# Substitutions in a minibinder against 2-dehydropantoate 2-reductase

The target was bacterial 2-dehydropantoate 2-reductase.

Target sequence: MINPLTAIWNCPNGELRHHPQEIMQICEEVAAVIEREGHHTSAEDLRDYVMQVIDATAENISSMLQDIRALRHTEIDYINGFLLRRARAHGITVPENTRLFEMVKRKESEYERIGTGLPRPW

Starting binder sequence: MSLRERIAARQRRGPASDADVYAYTKLRLELSARYSAEGRRVLEAAGDDESLLFLAAVVYDPNEPPR

Backbone model:
Amino acid sequence: MINPLTAIWNCPNGELRHHPQEIMQICEEVAAVIEREGHHTSAEDLRDYVMQVIDATAENISSMLQDIRALRHTEIDYINGFLLRRARAHGITVPENTRLFEMVKRKESEYERIGTGLPRPW
Amino acid sequence: MSLRERIAARQRRGPASDADVYAYTKLRLELSARYSAEGRRVLEAAGDDESLLFLAAVVYDPNEPPR
Repeated sequence: MINPLTAIWNCPNGELRHHPQEIMQICEEVAAVIEREGHHTSAEDLRDYVMQVIDATAENISSMLQDIRALRHTEIDYINGFLLRRARAHGITVPENTRLFEMVKRKESEYERIGTGLPRPW
Repeated sequence: MSLRERIAARQRRGPASDADVYAYTKLRLELSARYSAEGRRVLEAAGDDESLLFLAAVVYDPNEPPR
């Protein structure tokens, strides 16, 4: 759930602790899709889980950010892409998750084009 | 091919179907289980249950050390 934010903001997991409204918006969207899939998880429960992960891994660089920095394809199609496909099947809009998906895809495309010729220092 | 290489190959290709997502998710959980008790618990709980693999795919953020 949270790896796209770290990849977009280029930050350790702990930085996400300072953005509770963004996390809650993501969790609201994911919870809505999960409920239509037959599970009873609230957005608040997802937020609480995510905050525990953020705190437990505060100094870590997420696997998605590691992939972006290494000019590798990420798992975004298997996480957010999948969520977006299931949301569409249920007639649910997930605008924040869609925005994050598009931003990570853009970073992948930019790094692929640049990385094949000219490595970046970061 | 190593587990990391199988995962990377799928990331380059992207999923063609939901079944591809479930297969990828199992590979990610197998890798996570090597590095954490939480990854092992999630892998064992999900098994081949597509409903639980959906949850793992969209909710679980594996915390793997860099290598």

All structures and binding effects here came from computation rather than experiment.

## Step 1: Gln11 and Ser17

Alanine in place of both Gln11 and Ser17 of the binder sharply lowered predicted affinity, so the starting design remained the reference, the best design so far. Gln11 had rested against the target's His73, Thr74 and Glu75, a patch that alanine only grazed. Position 17 hardly met the target either way, making the lost glutamine the likelier cause.

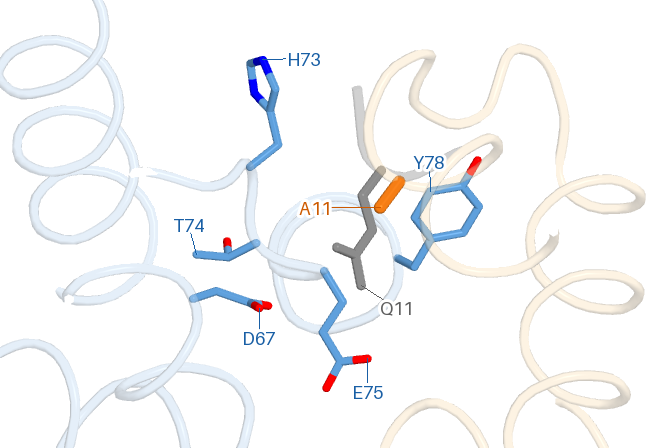
Alanine (orange) in place of Gln11 (gray), with target residues including His73, Thr74 and Glu75 in blue. Throughout, dashed lines are the polar contacts of just the one model drawn; the text follows the consensus of the predictions, so the two can differ.

## Step 2: Arg12 and Asp18

Isoleucine in place of Arg12, with glutamate in place of Asp18, made a far poorer predicted binder. Arg12 had leaned on the target's His73, while Asp18 had touched its Phe82 and formed salt bridges with its Arg85 and Arg86. The variant could not be placed reliably on the target, leaving each substitution's role unclear.

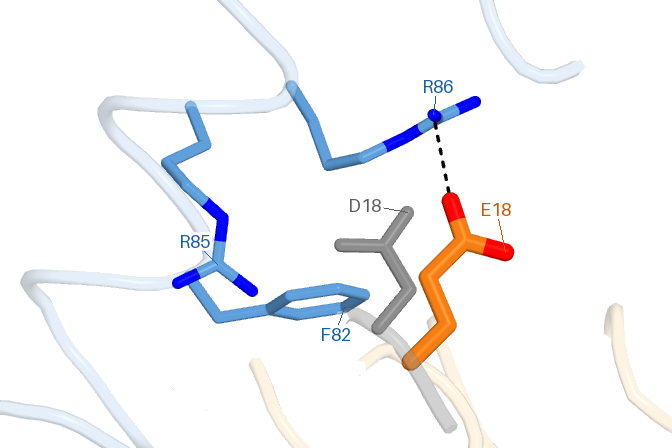
Glutamate in place of Asp18, with target Phe82, Arg85 and Arg86.

## Step 3: Gln11 and Tyr24

Asparagine in place of both Gln11 and Tyr24 was expected to reduce affinity greatly. Asn11 kept glutamine's neighbors and hydrogen-bonded to the backbone of target His73. Asn24 retained tyrosine's hydrogen bond to target Glu75 and contact with target Tyr78, but no longer packed against Glu75. These modest differences did not explain so large a drop.

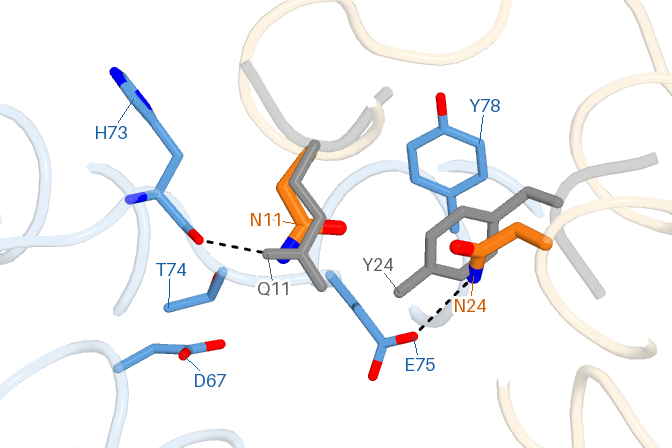
Asparagine in place of Gln11 and Tyr24, with target His73, Glu75 and Tyr78.

## Step 4: Val21 and Val59

With isoleucine in place of Val21 and arginine in place of Val59, predicted affinity fell steeply. Val21 had sat against the target's Tyr78 and Phe82, and Val59 against its Leu46 and Tyr49. Extra bulk or charge may have suited these largely nonpolar surfaces badly, but no dependable complex emerged to check this.

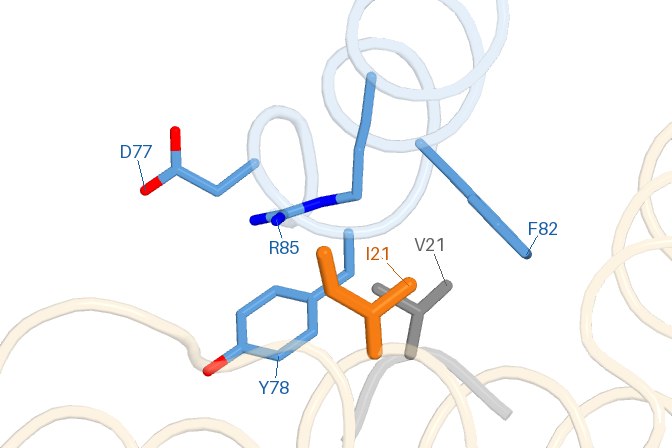
Isoleucine in place of Val21, with target Tyr78 and Phe82.

## Step 5: Asp61 and Pro66

Alanine in place of Asp61 and isoleucine in place of Pro66, both in the binder's tail, left predicted affinity about the same, and neither was kept. Alanine gave up hydrogen bonds to the backbone of target Met1 and Ile2, while position 66 still only brushed target Gln66. New packing by binder Phe54 and Val58 may have compensated.

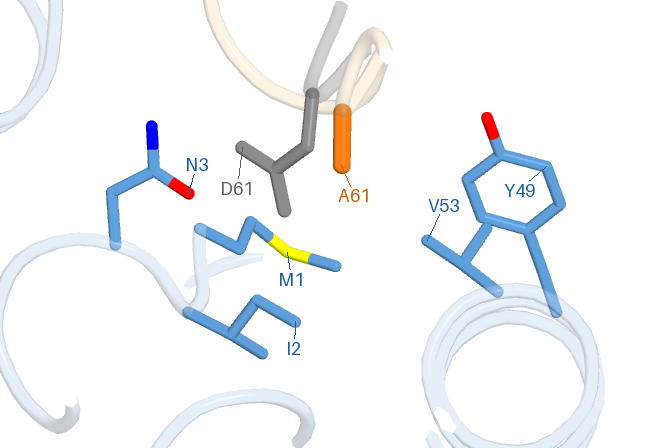
Alanine in place of Asp61, with target Met1, Ile2, Tyr49 and Val53.

## Step 6: Ala56 and Arg67

Valine in place of Ala56, with lysine in place of Arg67, was predicted to boost binding, and this design became the reference. The terminal arginine had lacked a steady partner. Lysine formed a salt bridge with target Asp67 and hydrogen-bonded to target Ser63 and, through its backbone, Gln66, though it lay near the target's positive Arg72. Position 56 made no lasting contact either way, but the two effects were never separated.

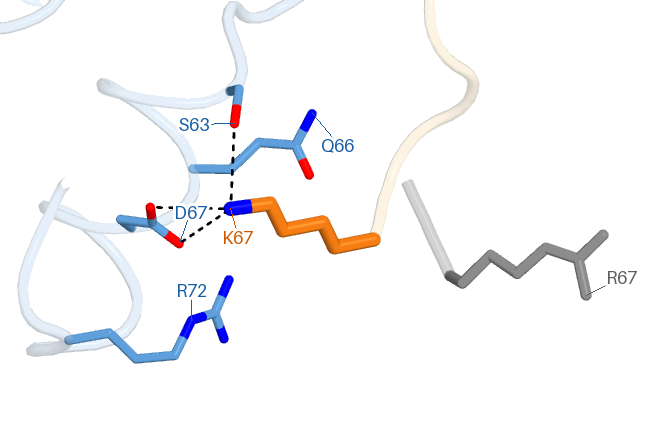
Lysine in place of Arg67, with target Ser63, Gln66, Asp67 and Arg72.

## Step 7: Leu55 and Tyr60

Putting valine in place of both Leu55 and Tyr60 gave a much poorer predicted binder. From the fourth helix, Leu55 had reached the target's Ile34 and His39, and the shorter valine lost that packing. Position 60 only skimmed the target before and after, so the leucine was plausibly the greater loss.

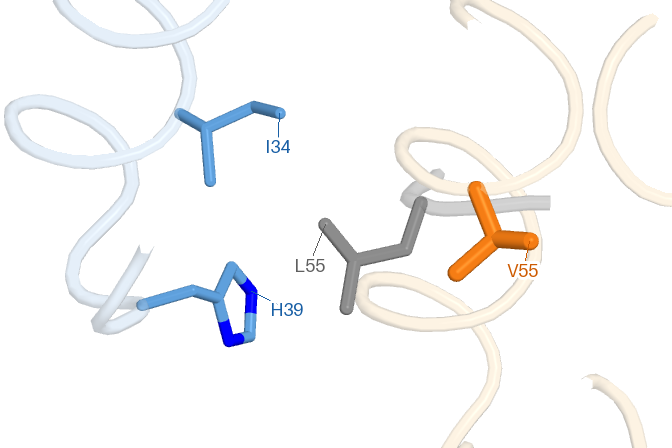
Valine in place of Leu55, with target Ile34 and His39.

## Step 8: Phe54 and Ala57

Proline in place of Phe54 and threonine in place of Ala57 were predicted to diminish binding severely. Phenylalanine had spanned the target's Ile34, Glu37, Phe82 and Arg86, whereas proline met only Phe82. Threonine lost alanine's packing against that same ring. The binder also shifted on the target, perhaps because proline, which lacks a backbone amide hydrogen, disturbed the fourth helix.

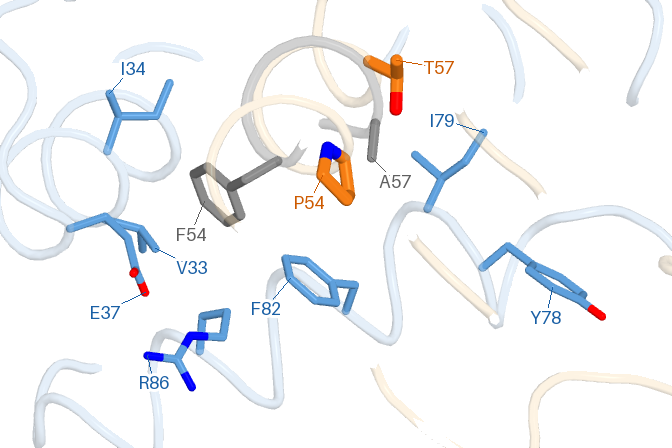
Proline in place of Phe54 and threonine in place of Ala57, with target Ile34, Ile79 and Phe82.

## Step 9: Arg12 and Arg28

Tyrosine in place of both Arg12 and Arg28 sent predicted affinity far below the reference. Arg12 had lain against target His73, and Arg28, in the second helix, had made a salt bridge with target Glu75 that neutral tyrosine could not reproduce. With no trustworthy placement of the variant, the cause stayed uncertain.

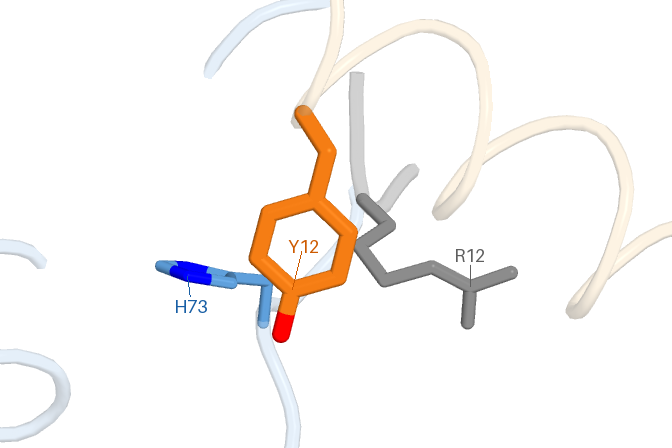
Tyrosine in place of Arg12, with target His73.

## Step 10: Gln11

On its own, serine in place of Gln11 was expected to reduce affinity sharply. In the reference, this first-helix glutamine hydrogen-bonded to the target's Asp67 and His73 backbone and lay against its Thr74 and Glu75. Serine was probably too short to do the same, although the variant's position on the target was unresolved.

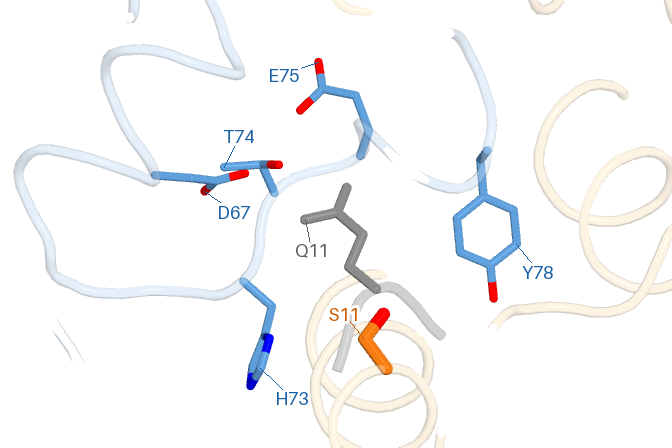
Serine in place of Gln11, overlaid on the reference pose, with target Asp67, His73, Thr74 and Glu75.

## Step 11: Gln11 and Leu55

The design with asparagine in place of Gln11 and histidine in place of Leu55 was a far poorer predicted binder. Asparagine, one carbon shorter, kept the bond to the target's His73 backbone but lost the one to its Asp67. The more polar histidine only grazed target Ile34 and lost leucine's packing against target His39. Either change could have contributed.

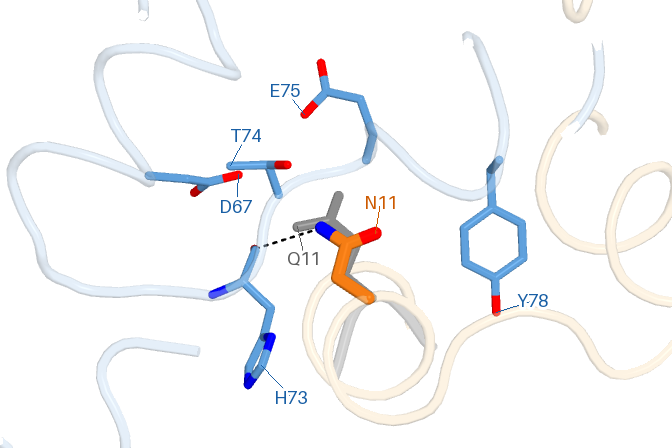
Asparagine in place of Gln11, with target Asp67, His73 and Thr74.

## Step 12: Arg10 and Ala57

With methionine in place of Arg10 and asparagine in place of Ala57, predicted affinity rose, and both entered the reference. Methionine preserved the hydrogen bond from its backbone to target Tyr78 and added packing against that residue. Asparagine stayed against target Phe82 while hydrogen-bonding to the Tyr78 backbone. A flexible nonpolar chain suits an aromatic ring, and an amide suits exposed backbone, so either may have helped.

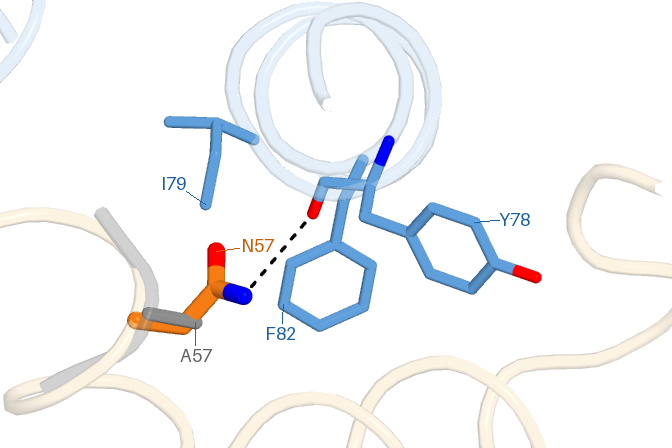
Asparagine in place of Ala57, with target Tyr78, Ile79 and Phe82.

## Step 13: Tyr60

Serine in place of Tyr60 was expected to enhance affinity and was carried into the reference. The tyrosine had scarcely reached target Tyr49, whereas serine's backbone hydrogen-bonded to the backbone of target Met1. A small residue may have let the tail settle against the start of the target chain. Elsewhere, binder Gln11 recovered hydrogen bonds lost in step 12, while binder Val59 loosened its packing.

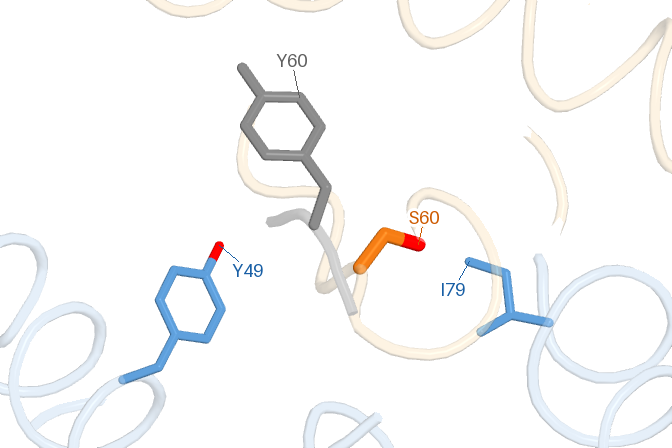
Serine in place of Tyr60, with target Tyr49 and Ile79.

## Step 14: Val59

Isoleucine in place of Val59, at the end of the fourth helix, made a poorer predicted binder. It pressed against the target's Ile34, Leu46 and Tyr49, which valine had only brushed. However, the binder's Ser51 backbone and Asn63 lost hydrogen bonds to target His39 and Asn13, respectively. The added bulk may have disturbed the fit on either side.

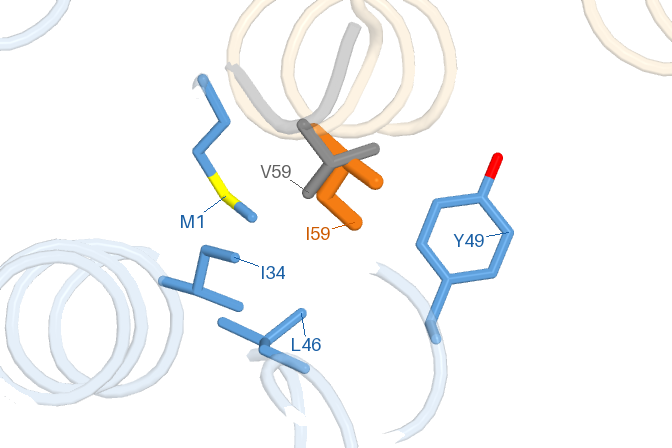
Isoleucine in place of Val59, with target Ile34, Leu46 and Tyr49.

## Step 15: Pro66

Threonine in place of Pro66 was predicted to diminish binding. Proline had by now settled against target Gln66, but threonine found no stable partner. Binder Asn63 and Glu64 also lost hydrogen bonds to the target, suggesting that proline's rigid ring had helped organize this version of the tail.

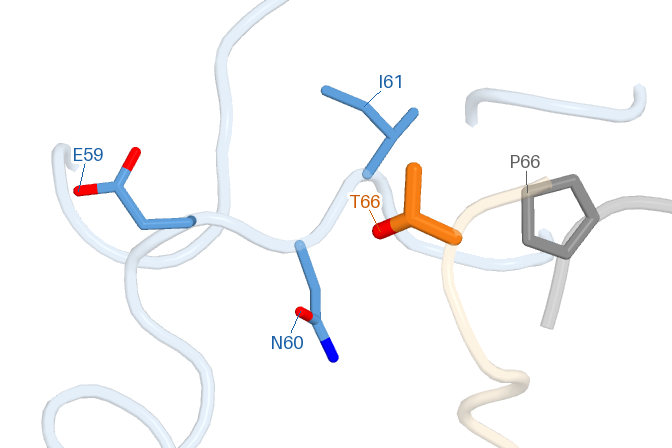
Threonine in place of Pro66, with the old binder overlaid on the new pose near target Glu59, Asn60 and Ile61.

## Step 16: Tyr24 and Asn63

Tryptophan in place of Tyr24, with threonine in place of Asn63, caused a large fall in predicted affinity. The bigger ring extended its packing from target Tyr78 to Glu75 and Ile79. Threonine, however, lost asparagine's hydrogen bond to target Asn13 and its close fit against target Thr57 and Asn60. Binder Ser60 also released target Met1, so losses along the tail may have outweighed the added packing.

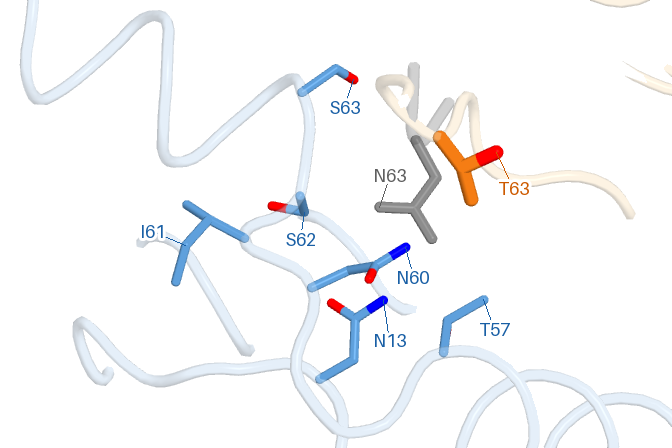
Threonine in place of Asn63, with target Asn13, Thr57 and Asn60.

## Step 17: Tyr24 and Asn63

Asparagine in place of Tyr24 and leucine in place of Asn63 were expected to reduce affinity greatly. Position 24 still rested on target Tyr78. Leucine, whose side chain cannot hydrogen-bond, lost the link to target Asn13 and merely skimmed target Tyr49 and Val53. Binder Ser60 again lost its backbone bond, pointing to the tail, although position 63 was never changed alone.

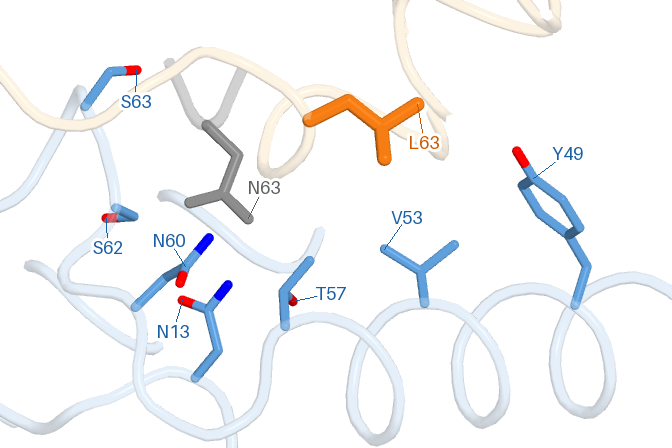
Leucine in place of Asn63, with target Asn13, Tyr49, Val53 and Asn60.

## Step 18: Asp61

With methionine in place of Asp61, predicted affinity fell. Aspartate had nestled against the target's Met1, Ile2 and Asn3 and hydrogen-bonded to their backbone, a natural role for a carboxylate. Methionine only grazed target Ile79, and binder Ser60 and Pro62 lost backbone hydrogen bonds too. Since alanine had been tolerated in step 5's pair, the aspartate may have mattered more once the tail had rearranged.

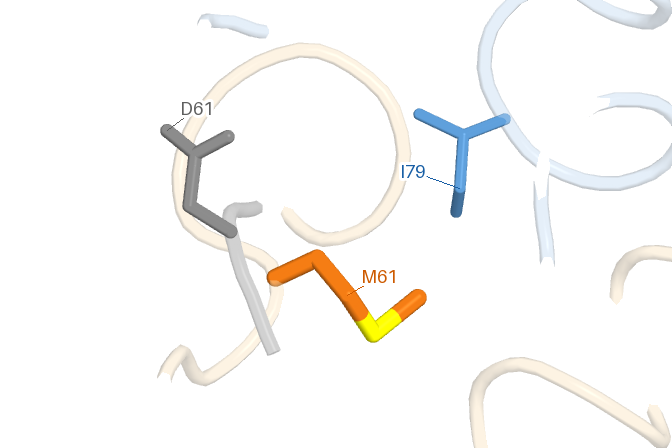
Methionine in place of Asp61, with the old binder overlaid on the new pose near target Ile79.

## The final design and what the predictions favored

The best design was the reference from step 13: MSLRERIAAMQRRGPASDADVYAYTKLRLELSARYSAEGRRVLEAAGDDESLLFLVNVVSDPNEPPK

It carried methionine in place of Arg10, valine in place of Ala56, asparagine in place of Ala57, serine in place of Tyr60 and lysine in place of Arg67. It was a far better predicted binder than the start, with a confidently modelled interface.

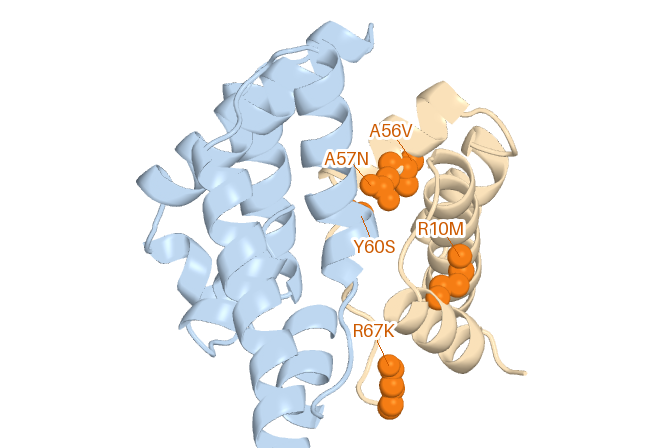
The final complex, with the target pale blue, the binder pale orange and side chains that differ from the start as orange spheres.

The predictions favored a binder that covered the target's Tyr78, Phe82 and Ile34 with nonpolar and aromatic side chains. Binder Met10, Pro15 and Tyr24 met Tyr78; Val21, Tyr22, Phe54 and Val58 surrounded Phe82; and Phe54, Leu55 and Val58 covered Ile34. Polar binder residues of suitable length completed this surface: Asp18 paired with target Arg85, Asn57 reached the Tyr78 backbone, and Gln11 linked target Asp67 and His73. Every design that shortened Gln11 was a far poorer predicted binder.

In the binder's tail, the predictions favored a small serine at 60, hydrogen-bonding aspartate at 61 and asparagine at 63, and proline at 66. The case for Lys67 was less clear, since its salt bridge did not persist in the final complex.

The predictions argued against extra bulk at 59 and large nonpolar replacements at 61 or 63. They also disfavored replacing Arg12, Phe54 or Leu55, though that evidence, like that for 63, came only from paired substitutions. Added packing at 24 or 59 brought no predicted gain when the tail lost hydrogen bonds along with it.